# Shaping a minibinder for a NUDIX protein

The target is a NUDIX domain-containing protein from the Rhizobium/Agrobacterium group.

Target sequence: MRGKVANQVGAICFRANPDRILEVLLITTRETHRWTIPKGWPIQGLQPHEVAEREAWEEAGVRGNAKKKPYGYYTYLKRIKNNRSIQCVVQAHLLQVKKVRFTFPECRERVLIWLPPTEASSRVPERQLKSLISGLDAKFSSGDTGK

The site spans target strands bearing Y73, T75, L77, Q87 and V89, a helix bearing R127 and Q128, the K68–P70 loop and the N-terminus.

Starting binder, 94 residues: MSVIDRQEAILKRLLREIEREHGVRLWPTVNEEKNLFTIIQEQPGEGRPPAVINGFVIDEEGDLEFLQVEISERLKESFRRAARRLAEEVRRLR

Here is the predicted structure of the unmutated complex.
Amino acid sequence: MRGKVANQVGAICFRANPDRILEVLLITTRETHRWTIPKGWPIQGLQPHEVAEREAWEEAGVRGNAKKKPYGYYTYLKRIKNNRSIQCVVQAHLLQVKKVRFTFPECRERVLIWLPPTEASSRVPERQLKSLISGLDAKFSSGDTGK
Amino acid sequence: MSVIDRQEAILKRLLREIEREHGVRLWPTVNEEKNLFTIIQEQPGEGRPPAVINGFVIDEEGDLEFLQVEISERLKESFRRAARRLAEEVRRLR
Repeated sequence: MRGKVANQVGAICFRANPDRILEVLLITTRETHRWTIPKGWPIQGLQPHEVAEREAWEEAGVRGNAKKKPYGYYTYLKRIKNNRSIQCVVQAHLLQVKKVRFTFPECRERVLIWLPPTEASSRVPERQLKSLISGLDAKFSSGDTGK
Repeated sequence: MSVIDRQEAILKRLLREIEREHGVRLWPTVNEEKNLFTIIQEQPGEGRPPAVINGFVIDEEGDLEFLQVEISERLKESFRRAARRLAEEVRRLR
């Protein structure tokens, strides 16, 4: 593996359903239909959390407020020409969902699913993304007496 | 507990030492298919992308193969020390 690295920004979109169960959004990739989060390249003139908000809208029809502070990071290998790969680093931001729309820029290209964190974690392949997603249960737990 | 789980745990412990020594935030990541470890330095305050500090593969012998990465001169020797300790501890797991 060569040392070339690309940077992306992603949105971990979360909501509480009417039963107060936490859910996380996953979407499929366009070509391989693998489960992932909304993500994309940095955009000149936008802060990373604003990129996360834009990607959530463009790829999933989600409107919401992304936290400015990064939630965490994960990597994946992206295949490119000539059997080479580049390492992509994804800076993930939590995004609290306000609205979900069924018509959005990529609605014909993406399958969406909302799942509790444990189930969402099992669907994605990246080790650190699994950890970030499953960590949402602890982050929003009401049973922590030490806070 | 898998071999890679144990390798990651060792790495996290060593990175915490570097975090304390230099006042930085470091995130280990792992690609399990390639056994590739990547250390990400978080850049606070500017909303800029993180810096990749180091990338390495652990082979079947427990040896590290470093990939070309950008690394700050301030952290370089600390990372070399941590990498040597990681390789030594990984070999003991066999």

All structures and binding outcomes here are computational predictions, and none comes from an assay. Each design makes one or more swaps in the parent sequence, the best so far, and is compared with it.

## Across the target's strands

Is the P50→N design predicted to bind more strongly than the parent sequence, or more weakly? More weakly. In a binder loop, P50 rests against target Y73. Asparagine trades this for a backbone hydrogen bond with target Q91, apparently a poor substitute for packing ring against ring.

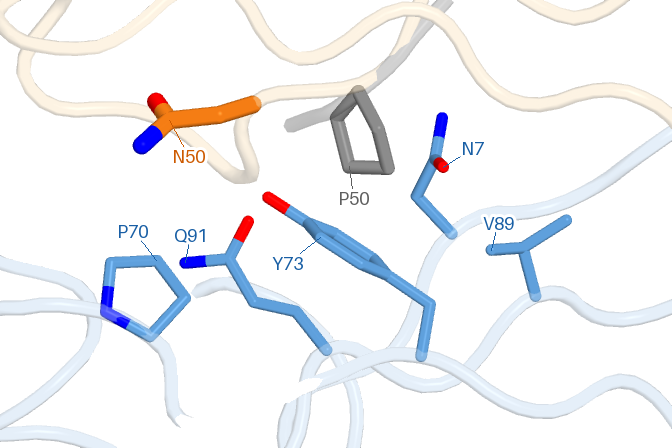
P50→N near target Y73 and Q91, with the old side chain gray, the new one orange and target residues blue. Here and below, any dashes link polar atoms that lie close in one sampled model; the text goes by what most predictions agree on, which may be fewer bonds.

Should D5→E/P50→V/V52→E be expected to gain binding? No, it loses a great deal. In the parent sequence, D5 in the first helix forms a salt bridge with target R127, P50 meets target Y73, and V52 in the third strand touches target V5. The design cannot be placed reliably, and this result alone cannot single out a swap.

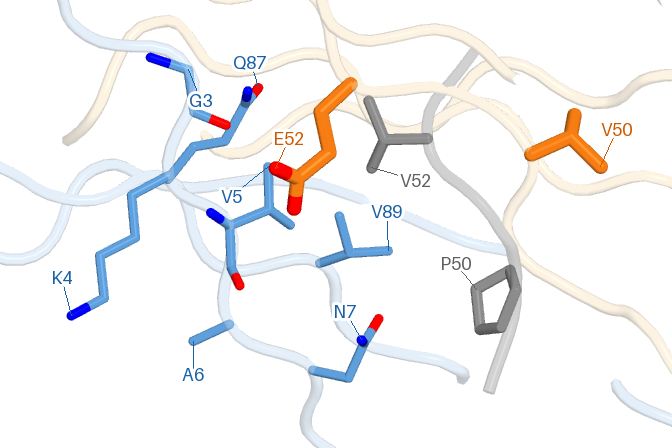
V52→E and P50→V, overlaid on the earlier pose near target V5, N7 and V89.

Is T38→I a modelled improvement or a regression? A large regression. T38, in the binder's second strand, hydrogen-bonds to target Q87. Isoleucine adds bulk and lacks the hydroxyl, which may be why no dependable binding arrangement emerges.

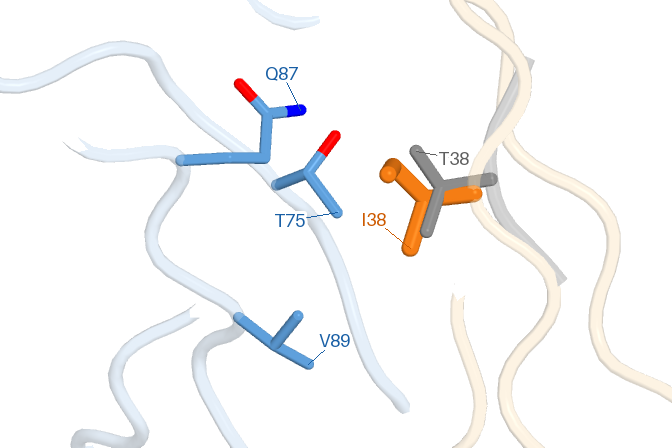
T38→I beside target T75, Q87 and V89.

Does L36→Y make a stronger or a weaker predicted binder? A weaker one. On the same strand, L36 lies against target M1, whereas tyrosine hydrogen-bonds to target Q87. Binder L67 also loses M1, and binder E32 its packing with target R127, so the new bond seems not to repay the lost contacts.

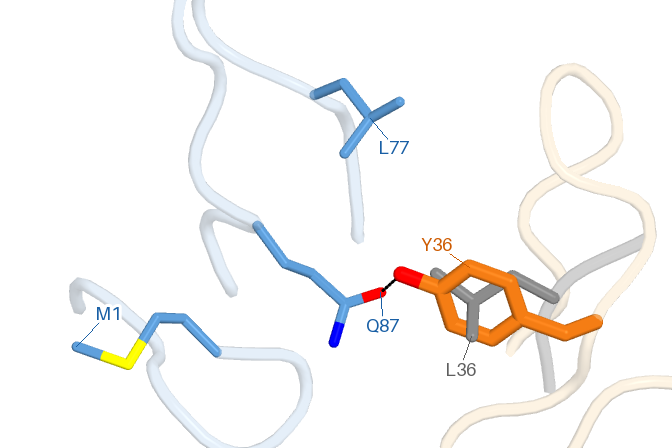
L36→Y among target M1, L77 and Q87.

Does W27→F count as a computed gain in binding? Yes, and it is carried forward. In the binder's first strand, tryptophan covers target G72 and Y73, while phenylalanine keeps only Y73. The smaller ring may fit more comfortably, though the contacts do not explain the gain.

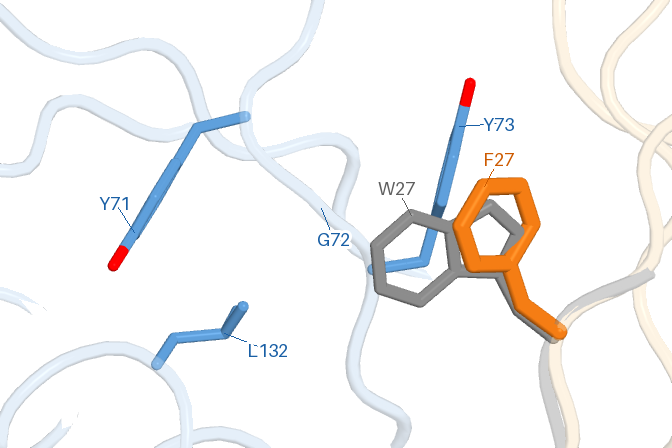
W27→F beside target G72 and Y73.

## The target's loops and the Y73 surface

In predicted binding, is E46→W a step forward or back? Forward, so it joins F27 in the parent sequence. This binder loop gives up a salt bridge with target K68 and instead lays tryptophan along K68, K69 and P70. Lysine's hydrocarbon stem and proline's ring plausibly offer a good surface for a broad aromatic group.

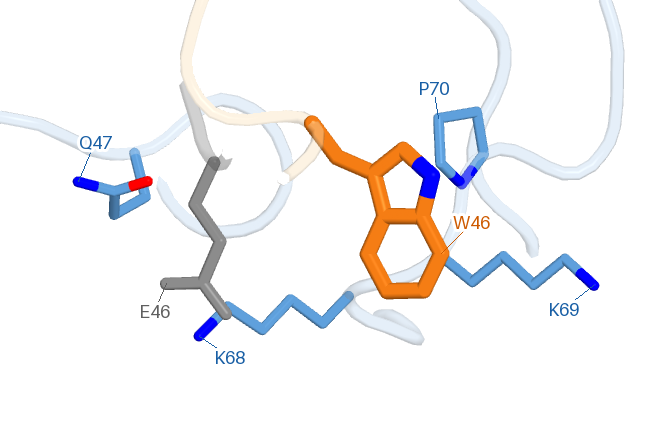
E46→W beside target K68, K69 and P70.

Which describes Q68→N, stronger or weaker modelled binding? Weaker. In the binder's fourth strand, both glutamine and the shorter asparagine merely graze target R2 and G3, leaving the cause unclear.

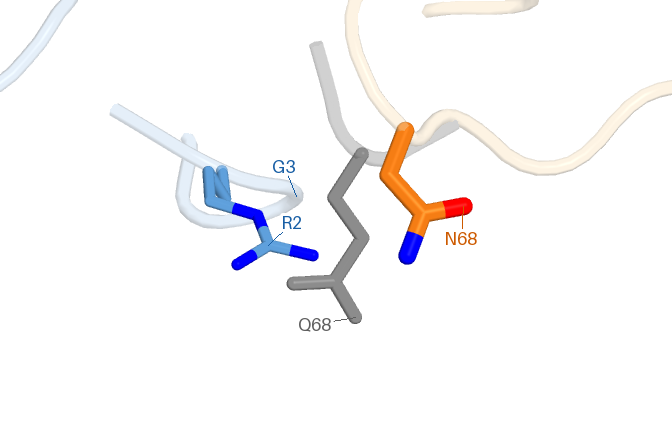
Q68→N near target R2 and G3.

Should we expect F27→L to gain binding? No, it loses binding. Leucine still touches target Y73, although binder I40 no longer does. With tryptophan also behind phenylalanine, this position appears to prefer a compact aromatic ring.

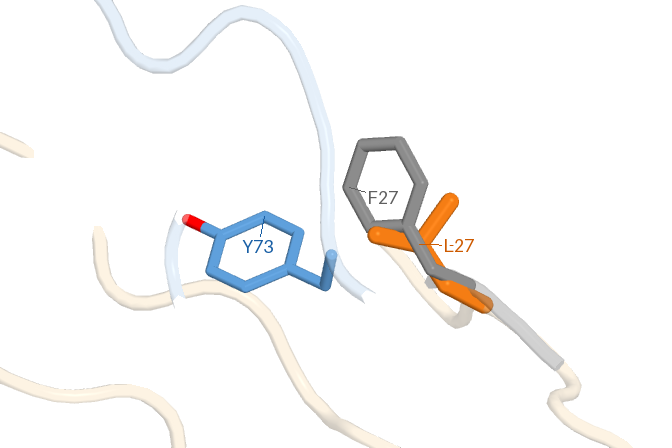
F27→L beside target Y73.

Is P28→H/R48→E/L86→F a computed improvement or a regression? An improvement, and all three swaps enter the parent sequence. Before and after, binder position 28 in the first strand only brushes target Q128, loop position 48 only brushes target Q91, and position 86 in the second helix has no lasting target contact. These contacts do not explain the gain, and no swap can be credited alone. Binder I40 again loses target Y73, so that contact seems dispensable.

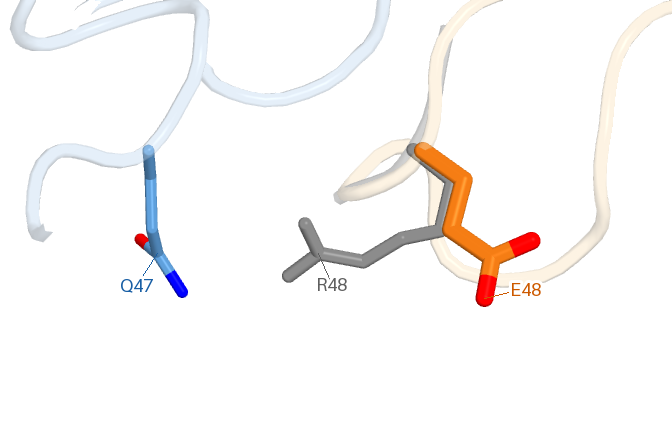
R48→E near target Q47.

## Around target R127 and Q128

Is E32→V predicted to strengthen or weaken binding? To weaken it. From a binder loop, E32 lies against target R127 and forms a salt bridge with it. Short, uncharged valine hardly reaches the arginine, suggesting that length and charge matter here.

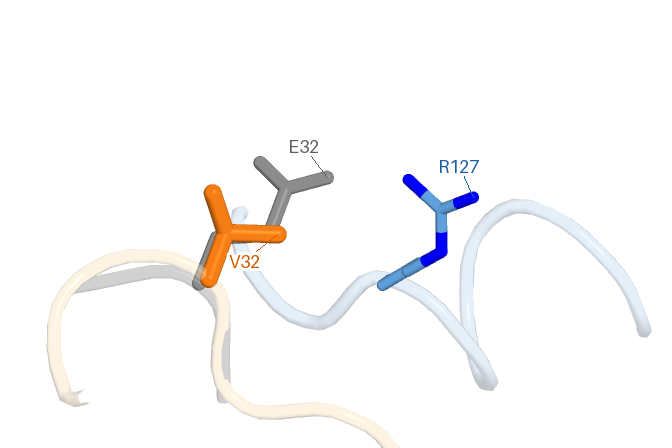
E32→V beside target R127.

Does V30→F bring a modelled gain? No, a large loss. V30, in the binder's first strand, touches target R127 and makes a backbone hydrogen bond with target Q128. Phenylalanine keeps the R127 contact, but the binder shifts, the hydrogen bond disappears and binder E32 stops packing against R127. The ring is probably too bulky for such a close approach.

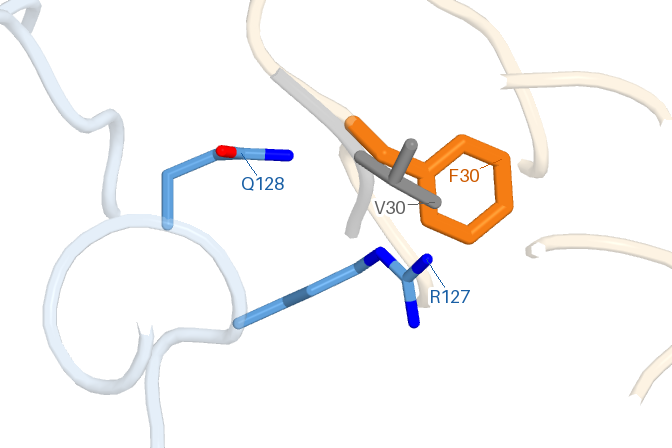
V30→F beside target R127 and Q128.

Does E32→W advance predicted binding or set it back? It sets it far back. Tryptophan loses the salt bridge with target R127 and finds no stable partner. Binder E8 also loses its hydrogen bond to target Q128, and binder T29 and V30 lose some packing, despite new contacts elsewhere. As with valine, a hydrophobic group seems unable to replace the charge pair.

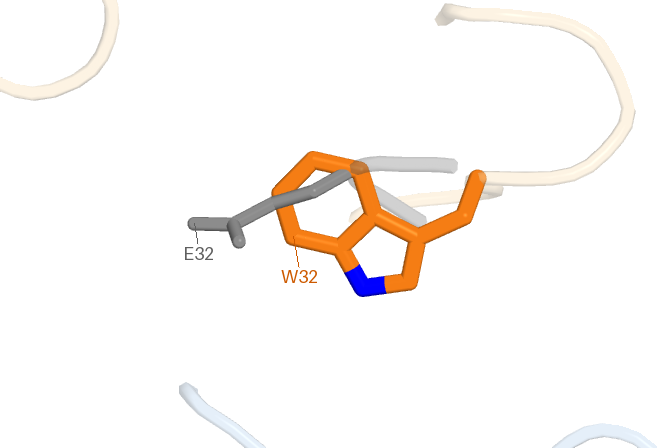
E32→W, with the old binder overlaid on the new pose and no target residue close enough to draw.

## From the target's strands to its N-terminus

Is P50→V alone a stronger or a weaker computed binder? Much weaker. Valine loses proline's contact with target Y73, binder E42 lets go of Y73 too, and binder P49 leaves target N7. Since asparagine also falls short, proline's rigidity may organize this loop. This swap could account for the earlier D5→E/P50→V/V52→E result, though the parent sequence differs.

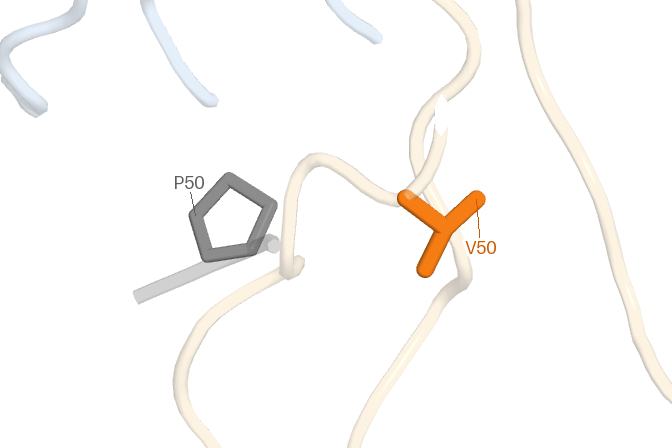
P50→V, with the old binder overlaid on the new pose and no target residue within drawing range.

Should N31→V be considered a predicted gain? No, it loses heavily. N31, in the binder's first strand, only skims target L77, yet the valine design finds no convincing position on the target. So light a contact does not explain the loss; asparagine may help shape the adjoining turn.

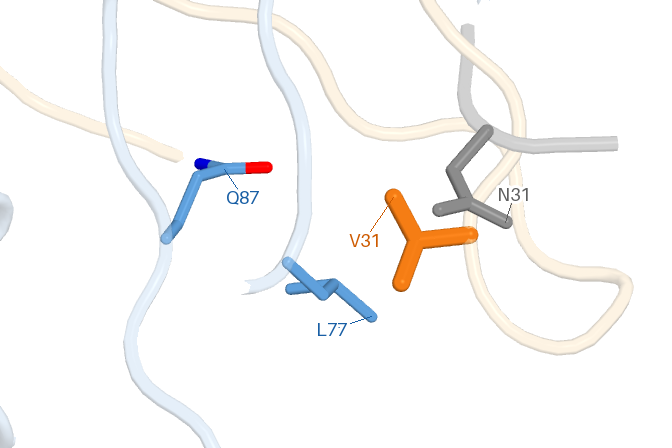
N31→V, overlaid on the earlier pose near target L77 and Q87.

In modelled binding, is L67→G an improvement or a regression? A large regression. L67, in the binder's fourth strand, lightly touches target M1 and R2, while glycine just grazes target G3. The binder shifts, its E42 loses packing with target Y73, and its P49 leaves target N7. Flexible glycine may loosen the sheet that positions these residues.

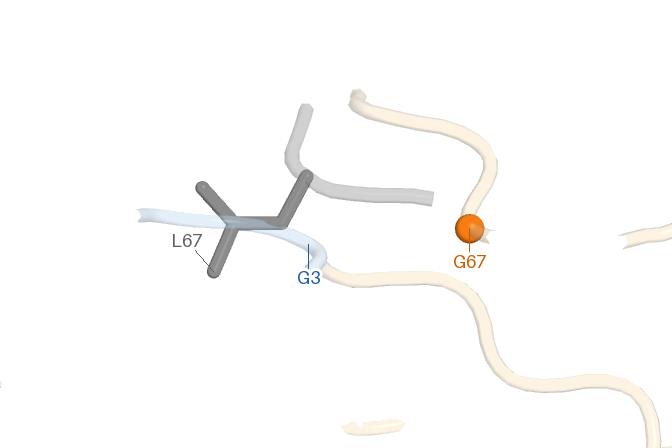
L67→G near target G3, with the old binder overlaid on the new pose.

## The whole interface

The best design carries W27→F/P28→H/E46→W/R48→E/L86→F. It is predicted to bind far better than the start, with a confidently modelled interface.

Final sequence: MSVIDRQEAILKRLLREIEREHGVRLFHTVNEEKNLFTIIQEQPGWGEPPAVINGFVIDEEGDLEFLQVEISERLKESFRRAARRFAEEVRRLR

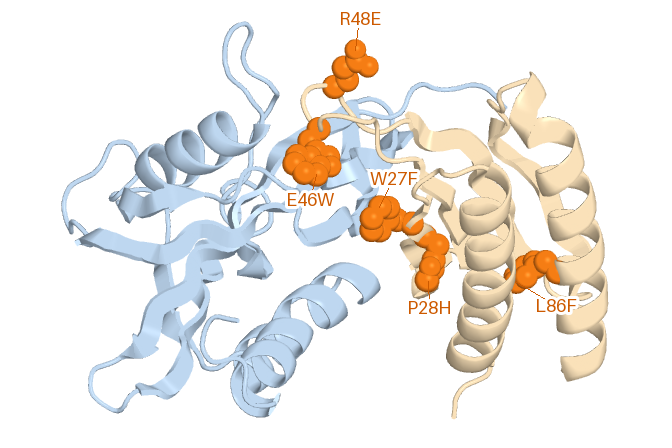
The final complex, with the target pale blue, the binder pale orange and side chains that differ from the start as orange spheres.

The predictions favor a binder that surrounds target R127 with acidic side chains, here D5, E8 and E32, with the clearest evidence for E32. They favor a compact V30, whose backbone bonds to target Q128, and a small polar T38 facing target Q87. Binder T29 adds a hydrogen bond to target T75, though no swap tests it.

At target Y73, the preferred binder residues are phenylalanine at 27 and proline at 50, accompanied by a hydrogen bond from E42. Tryptophan at 46 suits the target's K68–P70 loop. Binder H28, E48 and F86 are supported only as a group.

The predictions discourage hydrophobic replacements for binder E32 or T38, aromatic bulk at 30 or 36, and giving up P50. They also favor keeping binder N31, L67 and Q68, because a residue that scarcely meets the target is not necessarily free to change.